# Editing a minibinder against the CXXC motif containing zinc binding protein

The surface this binder covers on the CXXC motif containing zinc binding protein is a stretch of strands and loops, rich in acidic side chains and dotted with tyrosines. The binder, 87 residues long, meets it with two helices.

Target sequence: MVKFALQFKASLENLTQLRPHGEDFRWFLKLKCGNCGEVSDKWQYITLMDSVPLKGGRGSASMVQRCKLCSRENSIDILAASLHPYNAEDSETFKTIVEFECRGLEPIDFQPQAGFAAEGAETGTPFHEINLQEKDWTDYDEKAKESVGIYEVEHRFTKC

Starting binder: QQQQHQSSSSSEYMSQEEIQRKLREYYEKQQQLEQEIQEAFEEMEENRENGYGGSAAIQAALRAYFKYLLKQLSKSRRQTRRLKRQQ

All structures and effects on binding are computed estimates, untested by experiment. Each candidate is made from, and compared with, the best design so far, called the baseline. Edits are always to the binder.

## Serine 74 to arginine

What does arginine do in place of this second-helix serine? It is predicted to improve binding. Ser74 hydrogen-bonds to the target's Thr138. Arg74 packs against that threonine and reaches further, forming salt bridges with Glu134 and Asp136 and a hydrogen bond to the Asp136 backbone. The binder's Arg78 also picks up Glu134. A long, positive side chain appears to suit this acidic patch, and Arg74 joins the baseline.

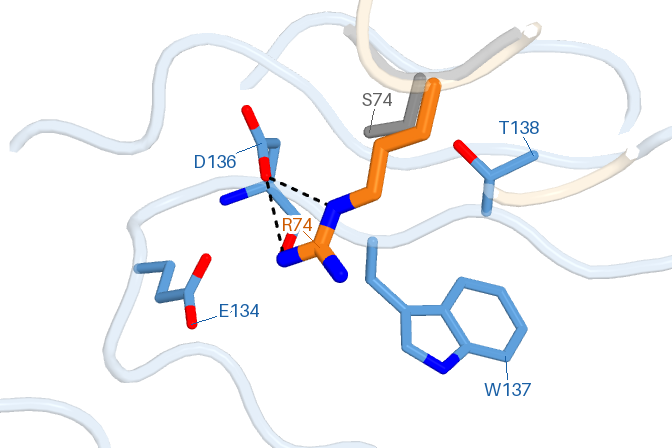
Serine 74 to arginine beside Glu134, Asp136, Trp137 and Thr138, with the old side chain gray, the new one orange and target residues blue. Only one of the repeated predictions is pictured each time, with dashes for its possible hydrogen bonds; the text follows the consensus of the predictions, so the two can differ.

## Phenylalanine 66 to valine, arginine 78 to tyrosine

How do these second-helix edits fare? The candidate is a far poorer predicted binder. In the baseline, Phe66 rests against the target's Tyr140, while Arg78 pairs with Glu134 and Asp136. Valine is smaller and tyrosine uncharged, so either could be responsible. The model cannot place this binder reliably.

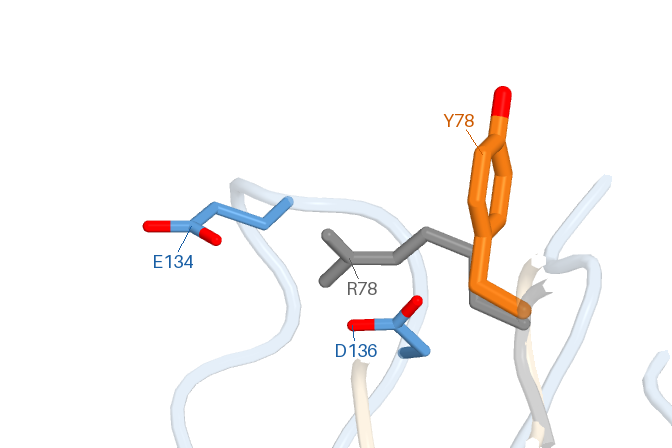
Arginine 78 to tyrosine, overlaid on the baseline pose, near Glu134 and Asp136.

## Phenylalanine 41 to methionine, arginine 74 to methionine

What follows from a methionine in each helix? Predicted binding is greatly reduced, and no dependable arrangement emerges. The first helix gives up the ring that lies against the target's Tyr140 and Glu142, and the second loses the charge facing Glu134 and Asp136. Their separate costs are unknown.

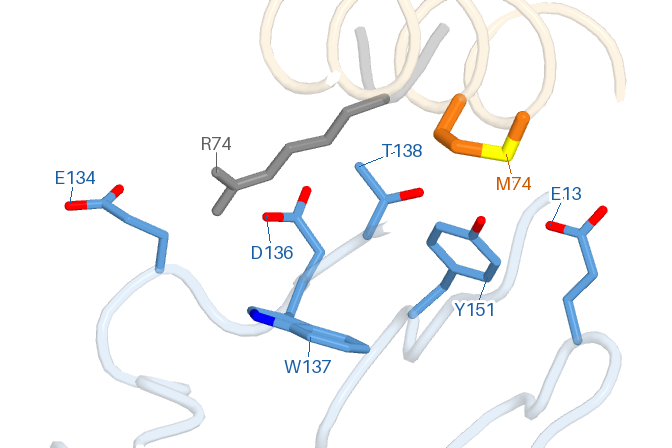
Arginine 74 to methionine, with Glu13, Glu134, Asp136, Trp137, Thr138 and Tyr151.

## Arginine 78 to lysine

How does one positive residue compare with another? Lysine comes out far behind in the prediction. It keeps the salt bridge to the target's Asp136 and touches Tyr151, but misses Glu134. The binder's Arg74 loses Glu134 too, and Arg81 loses its hydrogen bond to the target's Ser11. Arginine's broad, branched tip probably bridges these acids in a way that charge alone cannot.

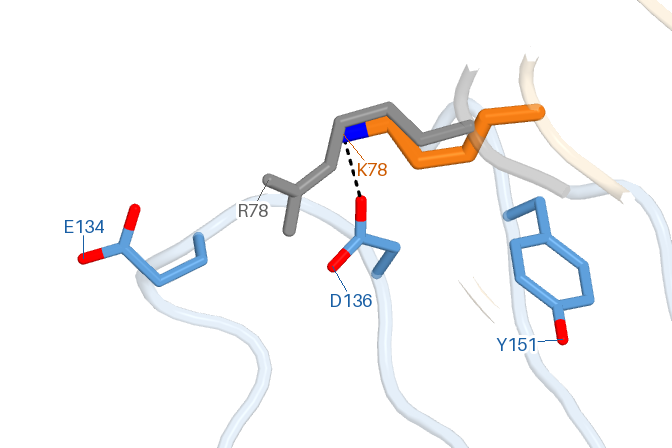
Arginine 78 to lysine, with Glu134, Asp136 and Tyr151.

## Glutamate 34 to arginine, arginine 74 to histidine

What happens when these edits are combined? The candidate is much less likely to bind, by the model, and its position on the target is uncertain. Glu34, in the first helix, only grazes the target's Ser147. Shorter, mostly neutral histidine is unlikely to reproduce Arg74's salt bridges, although the charge reversal at 34 may also contribute.

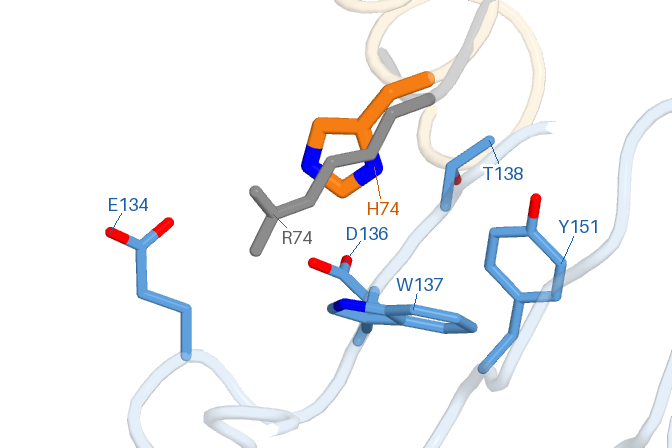
Arginine 74 to histidine, overlaid on the baseline pose, with Glu134, Asp136, Trp137, Thr138 and Tyr151.

## Leucine 73 to serine, arginine 77 to tryptophan

Where does this pair leave the binder? Far behind in the prediction, without a trustworthy placement. Leu73 merely brushes the target's Thr138 and Ser147, whereas Arg77 forms a salt bridge with Glu13 and hydrogen bonds with Ser147 and Tyr151. Bulky, neutral tryptophan cannot supply that salt bridge, and serine may weaken the helix.

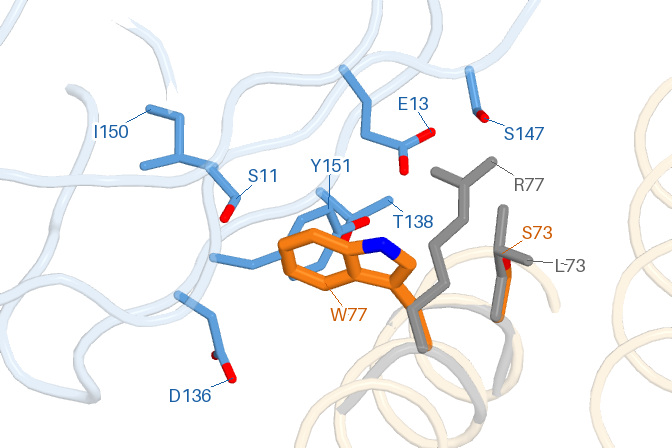
Arginine 77 to tryptophan and leucine 73 to serine, overlaid on the baseline pose, with Ser11, Glu13, Asp136, Thr138, Ser147, Ile150 and Tyr151.

## Phenylalanine 66 to aspartate, arginine 78 to histidine

How does the model respond to this combination? It predicts severely impaired binding and settles on no convincing complex. Aspartate replaces the ring beside the target's Tyr140 with a negative charge, near an already acidic surface. Histidine lacks the reach and steady charge that Arg78 offers Glu134 and Asp136. Either could explain the result.

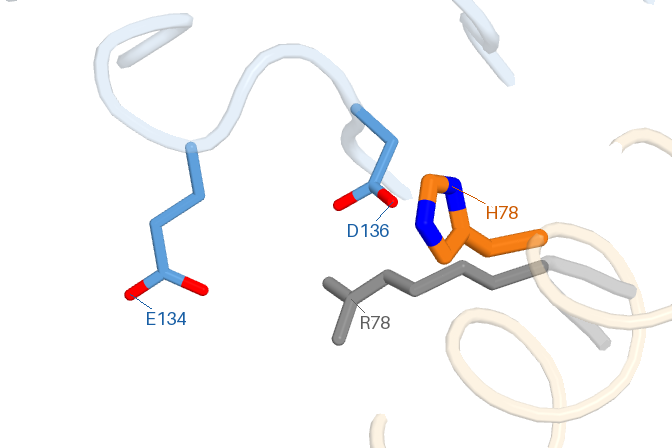
Arginine 78 to histidine, overlaid on the baseline pose, near Glu134 and Asp136.

## Arginine 85 to histidine

What does histidine do near the binder's end? Predicted binding is essentially unchanged. Arg85 forms salt bridges with the target's Glu152 and Glu154, while His85 hydrogen-bonds to Glu152 and leans on it. This edge of the interface seems not to require a salt bridge. The baseline keeps Arg85.

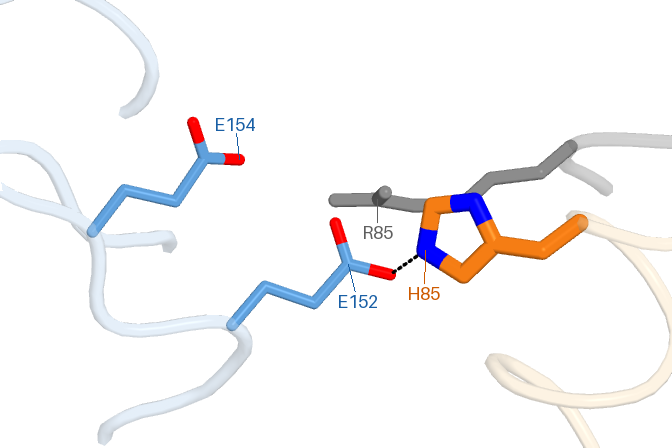
Arginine 85 to histidine, with Glu152 and Glu154.

## Glutamine 38 to asparagine, arginine 77 to lysine

What comes of these two conservative edits? A far better predicted binder. Gln38, in the first helix, hardly reaches the target's Tyr140, but Asn38 hydrogen-bonds to it. Lys77 gives up arginine's hydrogen bonds to Ser147 and Tyr151, yet keeps the Glu13 salt bridge and lies against Glu13 and Tyr151. The shorter side chains may fit more neatly, though neither can be credited alone. Both enter the baseline.

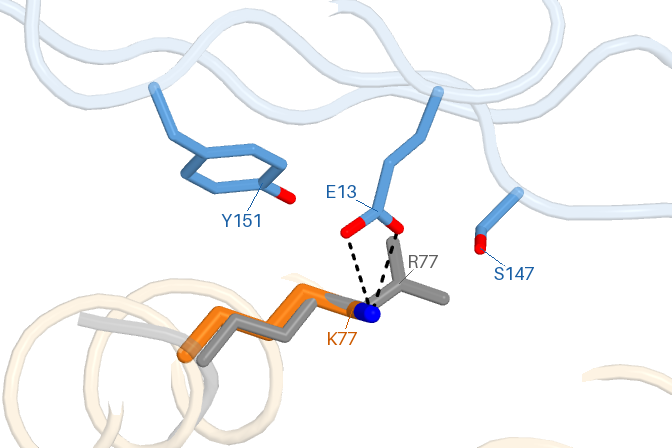
Arginine 77 to lysine, with Glu13, Ser147 and Tyr151.

## Phenylalanine 41 to asparagine, arginine 85 to asparagine

How does an asparagine in each helix perform? Predicted binding is sharply reduced. Asn41 still touches the target's Tyr140 and Glu142 but loses Lys145, and the binder's Leu70 slips off Tyr140. Asn85 trades a salt bridge with Glu152 for a hydrogen bond. Since histidine is tolerated at 85, losing the Phe41 ring is the likelier cause.

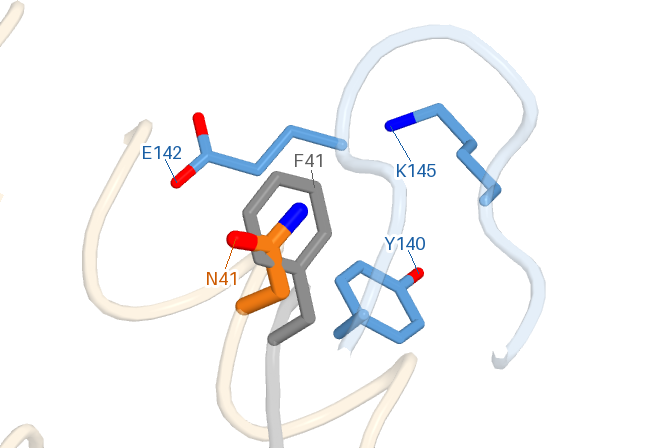
Phenylalanine 41 to asparagine, with Tyr140, Glu142 and Lys145.

## Leucine 73 to glutamine, arginine 81 to lysine

What do these second-helix edits bring? The candidate is far less likely to bind, by the model, which cannot position it with confidence. Arg81 hydrogen-bonds to the target's Ser11, pairs with Glu13 and Glu92, and lies across Tyr151 and Glu152. Slender lysine may cover this area poorly, or losing Leu73 may matter more than its light contacts suggest.

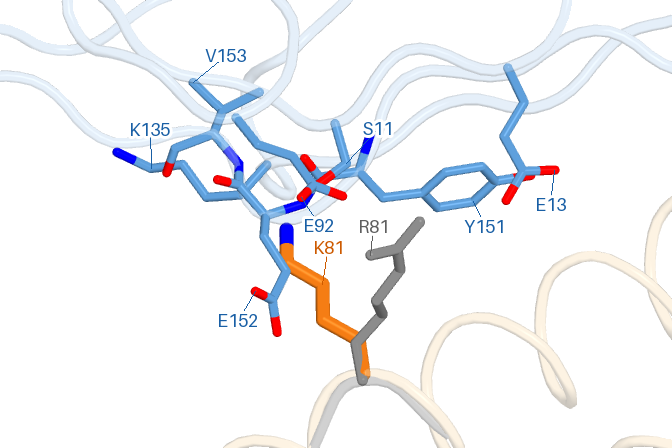
Arginine 81 to lysine, overlaid on the baseline pose, with Ser11, Glu13, Glu92, Lys135, Tyr151, Glu152 and Val153.

## Glutamate 45 to valine, arginine 78 to glutamine

How does this pair compare with the baseline? It is predicted to impair binding. First-helix position 45 has no lasting target contact before or after. Gln78 hydrogen-bonds to the target's Asp136, but the salt bridges to Asp136 and Glu134 are gone, which probably accounts for the drop.

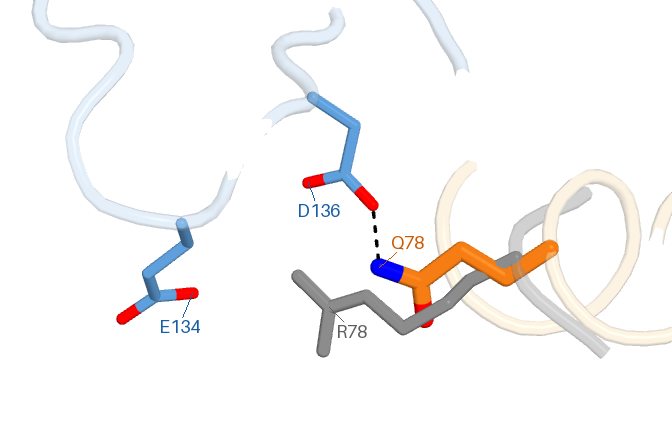
Arginine 78 to glutamine, with Glu134 and Asp136.

## Leucine 70 to tyrosine

What is the effect of a ring at this second-helix position? The candidate is a much poorer predicted binder, with no reliable placement. Leu70 nestles against the target's Tyr140, as do the binder's Phe41 and Phe66. Tyrosine may be too large or too polar for that cluster.

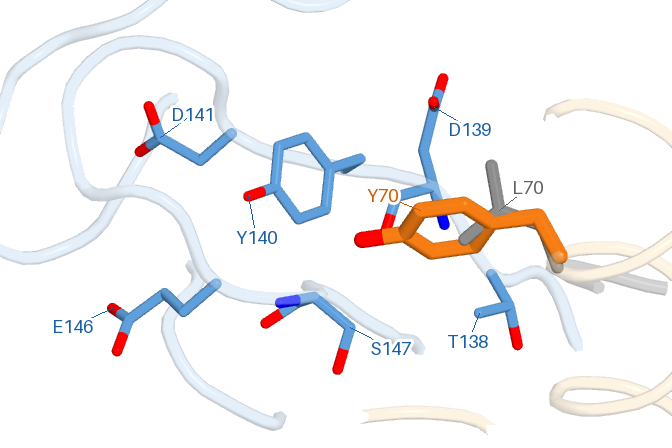
Leucine 70 to tyrosine, overlaid on the baseline pose, with Thr138, Asp139, Tyr140, Asp141, Glu146 and Ser147.

## Phenylalanine 66 to tyrosine

What difference does one hydroxyl make? It is predicted to impair binding greatly. Tyr66 hydrogen-bonds to the target's Glu142 and no longer packs against Tyr140. The binder's Phe41 and Leu70 leave Tyr140 as well, and Arg74 loses its hydrogen bond to the Asp136 backbone. New polar contacts, here and elsewhere, apparently cannot repay the disrupted packing.

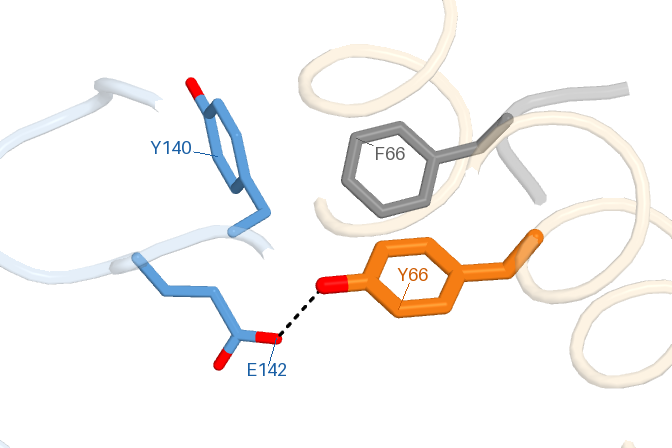
Phenylalanine 66 to tyrosine, with Tyr140 and Glu142.

## Leucine 73 to tyrosine, arginine 81 to glutamine

How do these edits work out together? They come out far behind in the prediction. Tyr73 presses on the target's Thr138, while Gln81 retains only Glu152 among arginine's partners. The binder shifts, and its Lys77 loses the target's Glu13. Added bulk at 73 or reduced coverage at 81 could be the reason.

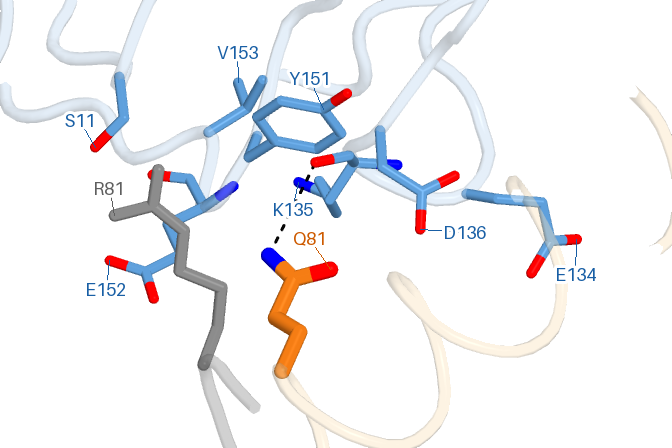
Arginine 81 to glutamine, with Ser11, Glu134, Lys135, Asp136, Tyr151, Glu152 and Val153.

## Arginine 81 to tyrosine, arginine 82 to alanine

What happens when these neighboring arginines are replaced? Predicted binding is improved. Tyr81 gives up the salt bridges to the target's Glu13 and Glu92, but spreads over Ser11, Glu13, Tyr151 and Glu152 and hydrogen-bonds to Glu13. Arg82 has no steady partner. Ala82 just grazes Glu152, against which the binder's Arg85 now packs. Broad coverage at 81 may matter more than charge, though the edits are not tested separately. Both are kept.

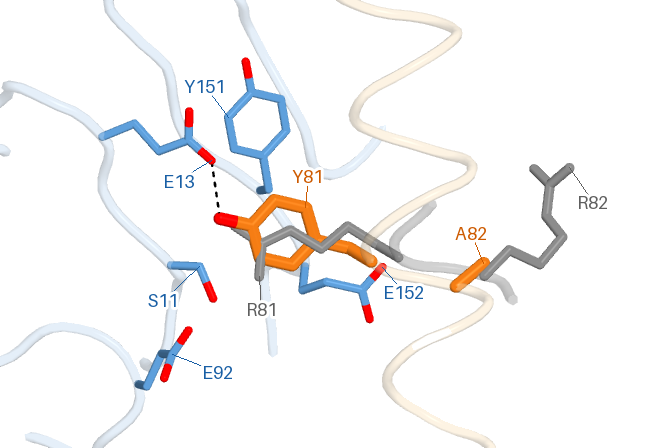
Arginine 81 to tyrosine and arginine 82 to alanine, with Ser11, Glu13, Glu92, Tyr151 and Glu152.

## What this target wants from a binder

The best design carries Asn38, Arg74, Lys77, Tyr81 and Ala82. It is a far better predicted binder than the start, with a confidently modeled interface.

Final binder: QQQQHQSSSSSEYMSQEEIQRKLREYYEKQQQLEQEINEAFEEMEENRENGYGGSAAIQAALRAYFKYLLKQLRKSKRQTYALKRQQ

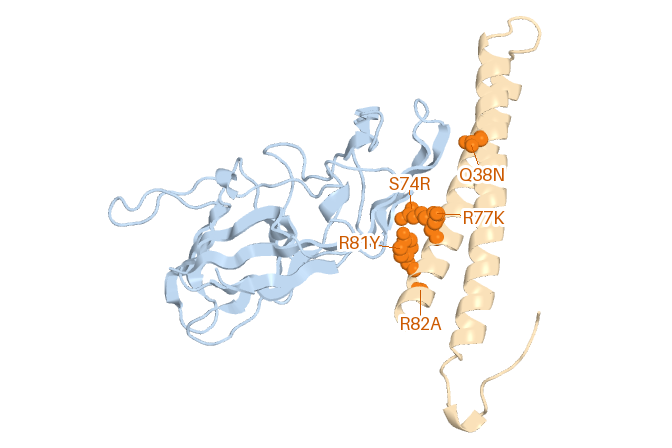
The final complex, with the target pale blue, the binder pale orange and side chains that differ from the start as orange spheres.

Around the target's Tyr140, the predictions favor close nonpolar packing from the binder's Ile37, Phe41, Phe66 and Leu70, alongside a hydrogen bond from Asn38. Facing the target's Glu134 and Asp136, they favor arginines at both 74 and 78. Toward its Glu13 and Tyr151, they favor lysine at 77 and a broad side chain, preferably tyrosine, at 81, although each arrives with a partner edit. Position 85, by the target's Glu152, accepts arginine or histidine.

The predictions argue against tyrosine at 66 or 70 and against replacing Arg78, even with lysine. More tentatively, since those edits come only in pairs, they discourage replacing Phe41 or Leu73. Positive charge suits this acidic surface in the model, but each side chain's shape must also fit its site.